Researcher: The nanobody covers a patch of a Vibrio FeoA domain-containing protein where helices lie beside strands and their adjoining loops.

The target sequence is: MSTVQPGQHYTVDKYTKEMSLDFRHRLMAMGMIPGSTFQVIRKAPLGDPIEIEVKGFLLSLRKKELSLLNISPRKL

The starting nanobody is: QVQLVESGGGSVQAGGSLRLSCAASGTISRILAMGWFRQAPGKEREGVAALNILFDITYYADSVKGRFTVSLDNAKNTVYLQMNSLKPEDTALYYCAASRSVSPSLLEPDLYAYWGQGTQVTVSA

This is the structural model for those sequences.
């Protein structure tokens, strides 16, 4: 689930139960919510952070932050 | 290319104030976040304050909350760090940094691609 591929598109399905309220609110403030789609742009050399493009802007996430989202590949 | 130039460092007695400036130039239209970091001798570089420019959200290290304020002057492309009630433990080389991305974790130095040269802040007892 947290093993994402650069160039690939994903959909945020839901926030996990492990996600703190504060972190959820930070994502909501930036428009990263269930139903949002994003594209992985790159992963840093050590696999962390992960840079994504969502709603026309770049967002960098720690690998463990991304793991707090349930995501799925965008339909083919 | 983005260039960052810090200024405003210096020496001050404990309890005093300083205002640091970070002027950004170059291809700055893609910069979405800026932050202030510091490094004391023998210590790791740590985040002090950061600004999510896109959404106008500020972040502060616990050690500086209530004493430091980060702000942006868009007309001058300059970020400020107002440092009040300074303590000897605030002594460090202060760096400005910039990123093309926003993040929920903007006090982490590895999220930033562009760095200034640093300005020294020395707080004497």
């Amino acid at each position: 689930m947290s093993t994402v591929q650069p160039g690939q598109h994903y959909t945020v399905d839901k926030y996990t139960k492990e996600m703190s309220l504060d972190f959820r609110h930070r994502l909501m403030a930036m428009g990263m919510i269930p139903g949002s789609t994003f594209q992985v742009i790159r992963k840093a050399p050590l696999g962390d952070p992960i840079e994504i493009e969502v709603k026309g802007f770049l967002l960098s996430l720690r690998k463990k932050e991304l793991s707090l989202l349930n995501i799925s590949p965008r339909k083919l | 290319q983005v260039q960052l130039v810090e200024s405003g460092g210096g020496s001050v007695q404990a309890g005093g104030s300083l205002r640091l400036s970070c002027a950004a130039s170059g291809t700055i239209s893609r910069i979405l976040a800026m932050g202030w970091f510091r490094q004391a001798p023998g210590k790791e570089r740590e985040g002090v304050a950061a600004l999510n420019i896109l959404f106008d959200i500020t972040y502060y290290a616990d050690s500086v909350k209530g004493r430091f304020t980060v702000s942006l002057d868009n007309a001058k492309n300059t970020v400020y760090l107002q440092m009040n009630s300074l303590k000897p433990e605030d002594t460090a080389l202060y760096y400005c940094a910039a990123s093309r991305s926003v993040s929920p974790s903007l006090l982490e130095p590895d999220l930033y691609a562009y760095w200034g040269q640093g300005t020294q802040v020395t707080v004497s007892a």

How do the two meet?

Modeller: CDR3 runs along a target strand, Phe57 to Leu61, and reaches the helix carrying the target's Phe23, Arg26 and Met30. CDR2 sits against that helix and Phe57. Numbering is sequential along each chain, with no antibody scheme. All structures and binding effects here are computed predictions, and none is a measurement. Each step changes the nanobody and is compared with the parent, the best design up to that point.

Researcher: What does F55I do in CDR2?

Modeller: Phe55 lies against the target's Met30 and Phe57. Isoleucine brings a large predicted loss, with no reliable placement of the nanobody. It is still hydrophobic, but probably lacks the reach and flat face with which the ring spans those two residues.

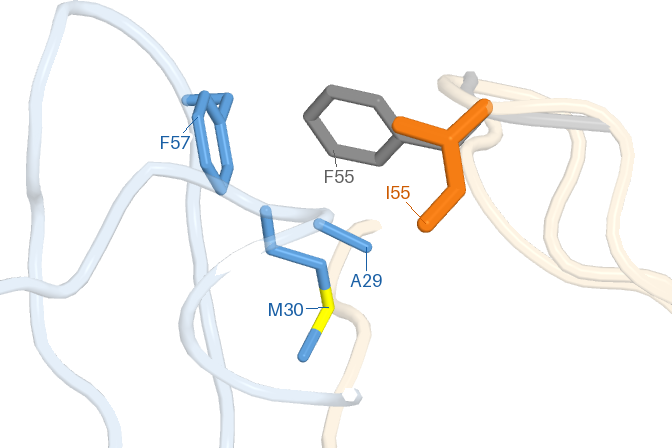
F55I, overlaid on the parent's pose near target Ala29, Met30 and Phe57, with the old side chain gray, the new one orange and target residues blue. Dashes in these pictures mark polar contacts in a single prediction; the text follows the consensus of the predictions, so the two can differ.

Researcher: And V102W, in CDR3?

Modeller: Val102 nestles among the target's Met30, Phe57 and Leu59, while its backbone hydrogen-bonds to that of Leu58 and Ser60. The predicted loss is large, and again the binding arrangement is uncertain. Tryptophan is likely too big to fit while the backbones stay paired.

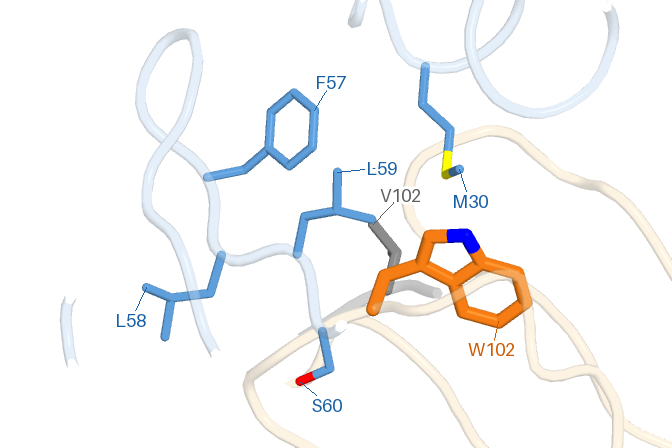
V102W, overlaid on the parent's pose, with target Met30 and Phe57 through Ser60.

Researcher: How does L54K fare?

Modeller: Leu54, in CDR2, rests on the target's Phe57. Lysine gives a predicted gain, so this design becomes the parent. The Phe57 contact remains and no new partner appears, leaving the gain unexplained by contacts. Possibly lysine's carbon chain serves against the ring while its charged tip suits the surrounding water.

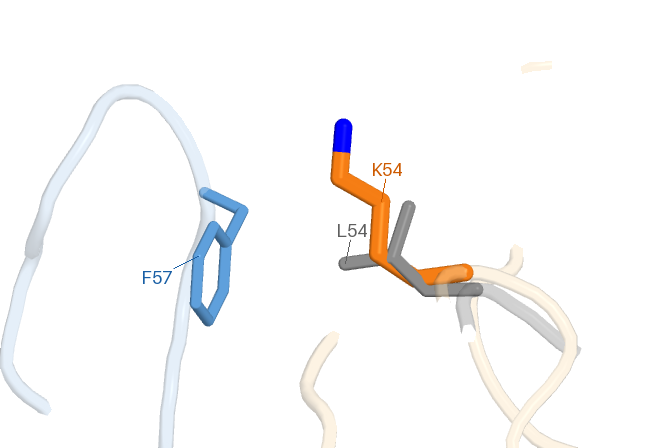
L54K beside target Phe57.

Researcher: What about S101T?

Modeller: Ser101, in CDR3, touches the target's Leu58 and Leu59 and hydrogen-bonds to Ser60. The change is a predicted loss. Threonine keeps all of that and also touches the target's Glu51, so nothing obvious is missing. Its extra methyl may crowd a position close against the strand.

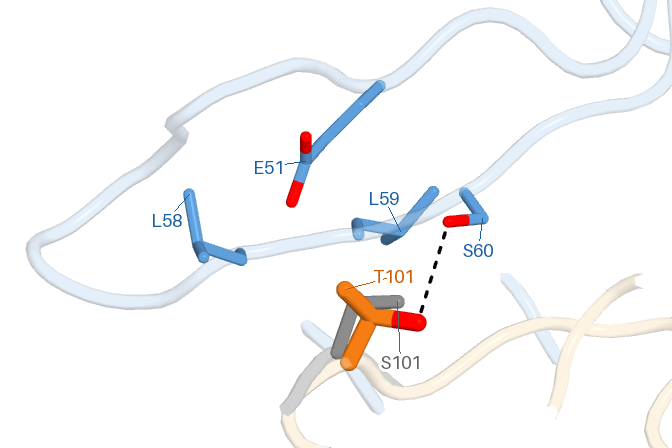
S101T with target Glu51, Leu58, Leu59 and Ser60.

Researcher: And S101L at the same position?

Modeller: This removes the serine hydroxyl beside the target's Ser60 and puts more bulk by Leu58 and Leu59. A large predicted loss follows, without a dependable model of the complex. Together with threonine, it suggests that there is little spare room here and that a small polar residue fits best.

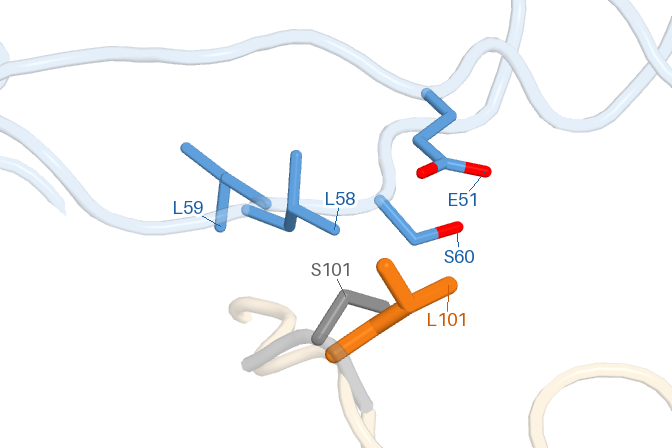
S101L with target Glu51, Leu58, Leu59 and Ser60.

Researcher: What happens with Y59F?

Modeller: The nanobody's Tyr59, in CDR2, leans on the target's Arg26. Removing its hydroxyl produces a predicted loss. Phenylalanine still meets Arg26, so the contacts give no clear cause. Tyrosine may simply be more at home beside a charged, water-loving side chain.

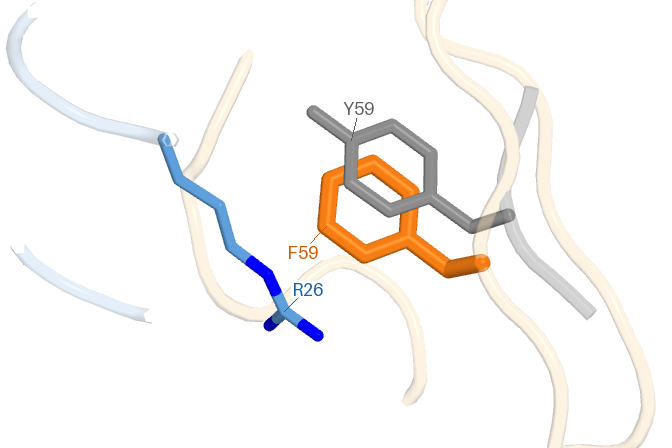
Y59F beside target Arg26.

Researcher: Where does V102T lead?

Modeller: Valine's side chain sits among the target's Met30, Phe57 and Leu59, and replacing it means a large predicted loss. Threonine keeps the backbone hydrogen bonds and the Phe57 contact but loses Met30 and Leu59, while the nanobody's Leu32 now touches Phe57. The shapes are nearly identical, so the likely cost is a hydroxyl in a greasy pocket.

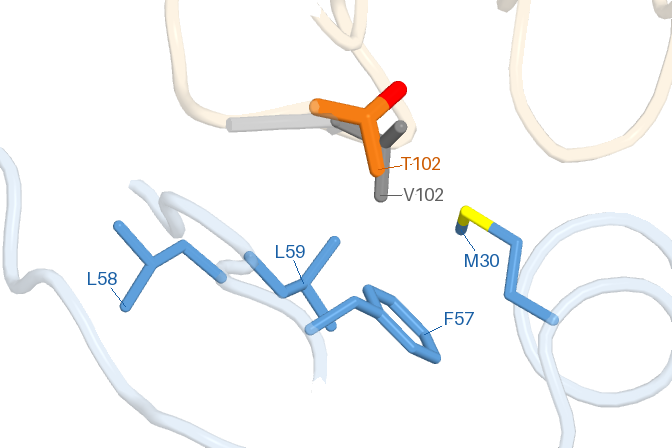
V102T with target Met30, Phe57, Leu58 and Leu59.

Researcher: And V102S?

Modeller: Serine replaces the valine in that same hydrophobic cluster, and the predicted loss is again large. The backbone still pairs with the target's Leu58 and Ser60, but the side-chain contacts vanish, and the nanobody's Ser101 slips away from Leu59. Backbone pairing alone seems insufficient, since larger, smaller and more polar residues all fall well short of valine.

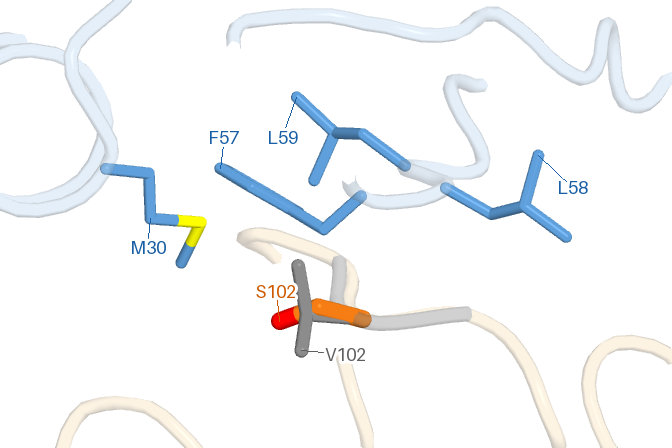
V102S with target Met30, Phe57, Leu58 and Leu59.

Researcher: What does L111Y do?

Modeller: Leu111, in CDR3, sits against Pro49 in a target loop. Tyrosine comes out as a predicted loss. It keeps Pro49, extends to the target's Ser60 and Leu61, and hydrogen-bonds to Glu65, which doesn't account for the result. Fitting the ring may strain CDR3 or displace water from polar groups, so added contacts need not help.

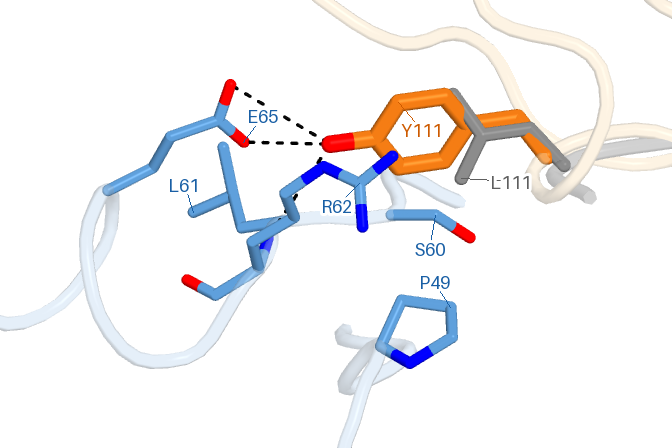
L111Y with target Pro49, Ser60, Leu61, Arg62 and Glu65.

Researcher: How about S103T?

Modeller: The nanobody's Ser103 touches the target's Ser60 and hydrogen-bonds to its backbone. Here the prediction is a large loss. Threonine retains both interactions, so the contacts offer no explanation. Its branched side chain might disturb the loop's shape between Val102 and Pro104.

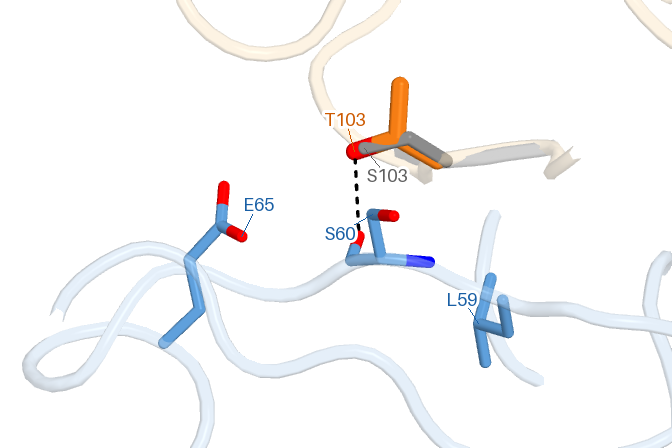
S103T with target Leu59, Ser60 and Glu65.

Researcher: What comes of I57L?

Modeller: The nanobody's Ile57, in CDR2, only grazes the target's Ala29. Predicted binding is essentially unchanged, and the parent stays. Leucine brushes Ala29 just as lightly, which suggests a peripheral position where either shape will do.

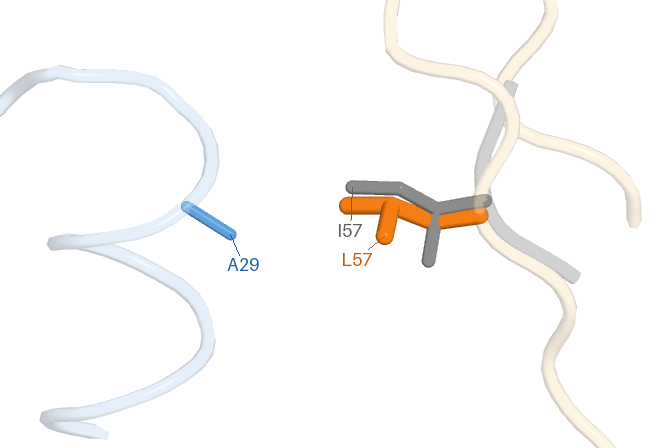
I57L near target Ala29.

Researcher: What is the effect of S105L?

Modeller: Ser105, in CDR3, hydrogen-bonds to the target's Glu65. Swapping it leads to a predicted loss. Leucine lies against the target's Arg62 and Glu65 but cannot make that bond, and a nonpolar side chain is probably a poor neighbour for these charged groups.

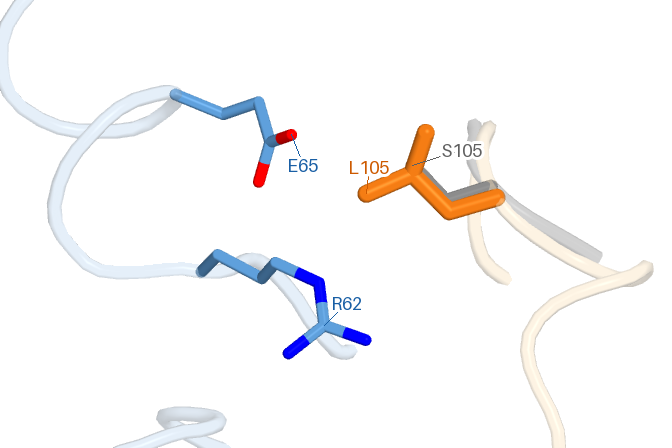
S105L with target Arg62 and Glu65.

Researcher: What does F55I do now that the parent carries Lys54?

Modeller: Phe55 still spans the target's Met30 and Phe57, and isoleucine is once more a large predicted loss. This time the complex can be placed, and Ile55 touches Ala29 instead of either former partner. That supports the idea that it cannot cover the surface the ring does.

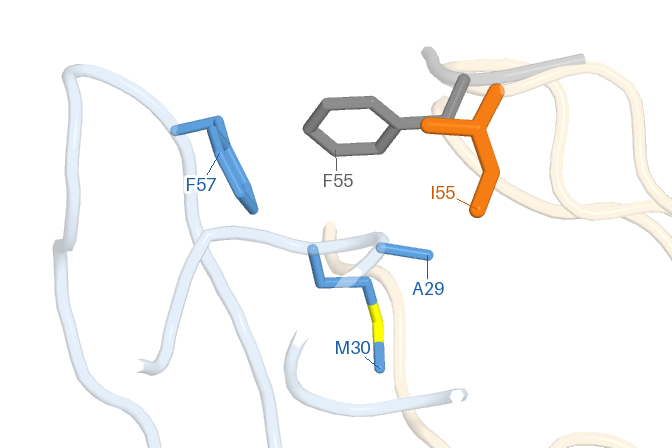
F55I with target Ala29, Met30 and Phe57.

Researcher: And N52W?

Modeller: Asn52, in CDR2, makes only faint contact with the target's Met30. Tryptophan causes a large predicted loss. It does settle against Met30, but the nanobody's Lys54 parts from the target's Phe57, and its Pro104 loses close contact with Arg26. The bulky ring seems to wedge its neighbours away from the surface.

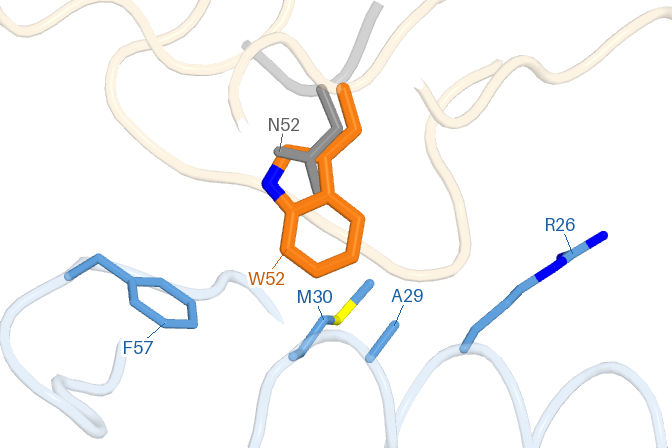
N52W with target Arg26, Ala29, Met30 and Phe57.

Researcher: How does S105D compare?

Modeller: It replaces the serine that hydrogen-bonds to the target's Glu65, with no real predicted difference, so the parent is kept. Aspartate gives up the bond and just skims the target's Arg26, whose positive charge may offer some compensation. The bond therefore looks dispensable, and leucine's loss more likely reflects its bulk or nonpolar character.

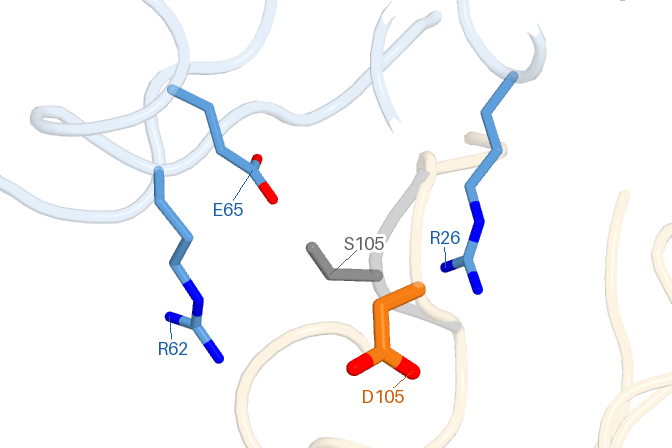
S105D with target Arg26, Arg62 and Glu65.

Researcher: What about P104A?

Modeller: Pro104, in CDR3, tucks in among the target's Phe23, Arg26, Met30 and Leu61, and its backbone hydrogen-bonds to Arg26. With alanine comes a large predicted loss. It still touches Phe23 and Arg26, but Met30, Leu61 and the hydrogen bond are gone. Proline probably both fills this hollow and stiffens the loop.

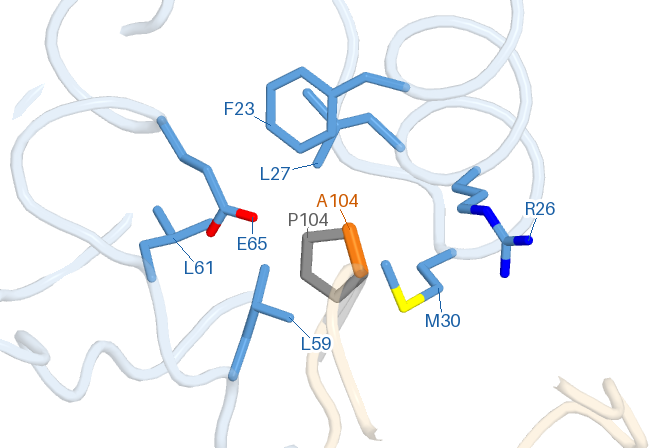
P104A with target Phe23, Arg26, Leu27, Met30, Leu59, Leu61 and Glu65.

Researcher: What happens with D110I?

Modeller: Asp110, in CDR3, forms a salt bridge with the target's Arg62. The result is a predicted gain, and the new parent carries Ile110 along with Lys54. Isoleucine lies against the target's Pro49 and Arg62, although the nanobody's Glu108 now comes near the like-charged Glu65. Covering the proline and arginine's carbon chain may be worth more than the old salt bridge, and the nanobody's Glu108 pairs with Arg62 in this design.

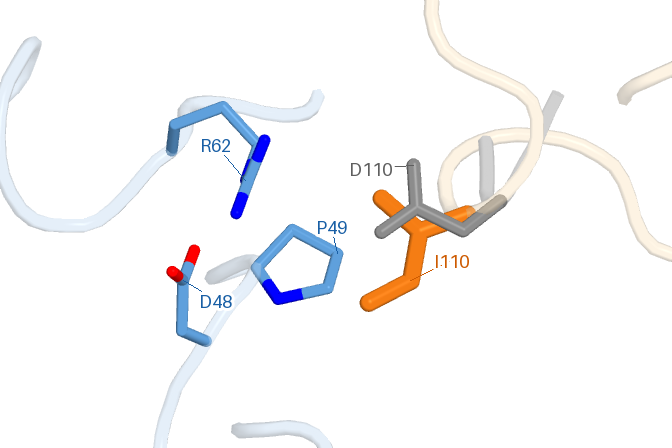
D110I with target Asp48, Pro49 and Arg62.

Researcher: And P104L?

Modeller: In this parent, Pro104 touches the target's Leu27 as well as Phe23, Arg26, Met30 and Leu61. Leucine is a large predicted loss. It keeps those partners and the backbone bond to Arg26, and also reaches Glu65. However, the nanobody's Ser103 and Ser105 lose their hydrogen bonds to the target's Ser60 and Glu65. With alanine also faring poorly, proline's particular size and rigidity appear to keep the loop aligned.

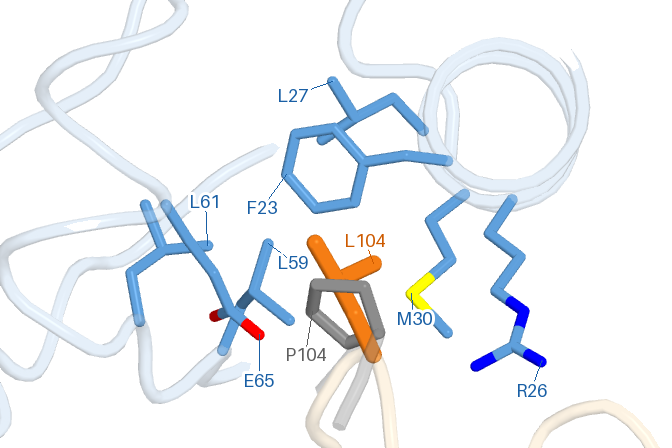
P104L with target Phe23, Arg26, Leu27, Met30, Leu59, Leu61 and Glu65.

Researcher: What does F55L give?

Modeller: Phe55 bridges the target's Met30 and Phe57 here too, and its replacement is a large predicted loss. Like isoleucine, leucine touches Ala29 instead, while the nanobody's Ser103 regains close contact with Ser60. Neither aliphatic shape substitutes, which points to a need for the aromatic ring.

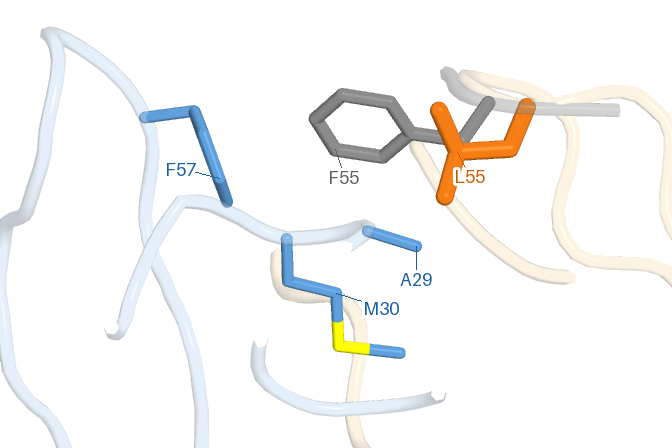
F55L with target Ala29, Met30 and Phe57.

Researcher: Which design is best overall?

Modeller: The one with L54K+D110I. It shows a large predicted gain over the start, and its interface is modelled with confidence.

Its sequence is: QVQLVESGGGSVQAGGSLRLSCAASGTISRILAMGWFRQAPGKEREGVAALNIKFDITYYADSVKGRFTVSLDNAKNTVYLQMNSLKPEDTALYYCAASRSVSPSLLEPILYAYWGQGTQVTVSA

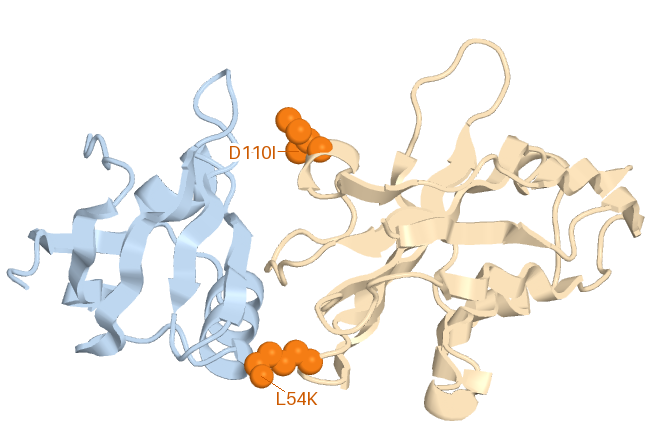
The whole final complex, with the target pale blue, the nanobody pale orange and the changed side chains, Lys54 and Ile110, as orange spheres.

Researcher: So what does this target want from a binder?

Modeller: The predictions favor a closely fitted CDR3 stretch from Ser101 to Pro104. That means small serines at 101 and 103 to hydrogen-bond with the target's Ser60, a compact nonpolar valine at 102 among its Met30, Phe57 and Leu59, and a rigid proline at 104 against its helix. In CDR2, they favor an aromatic ring at 55 across the target's Met30 and Phe57, and tyrosine at 59 beside its Arg26.

The predicted gains lie around that core, with lysine at 54 by the target's Phe57 and isoleucine at 110 over its Pro49 and Arg62. Leucine is preferred to tyrosine at 111, position 105 accepts serine or aspartate, and 57 takes isoleucine or leucine. The predictions argue against extra bulk at nanobody positions 52 and 101 through 105, polar groups at 102, and giving up the rings at 55 and 104, even when a replacement touches more of the target.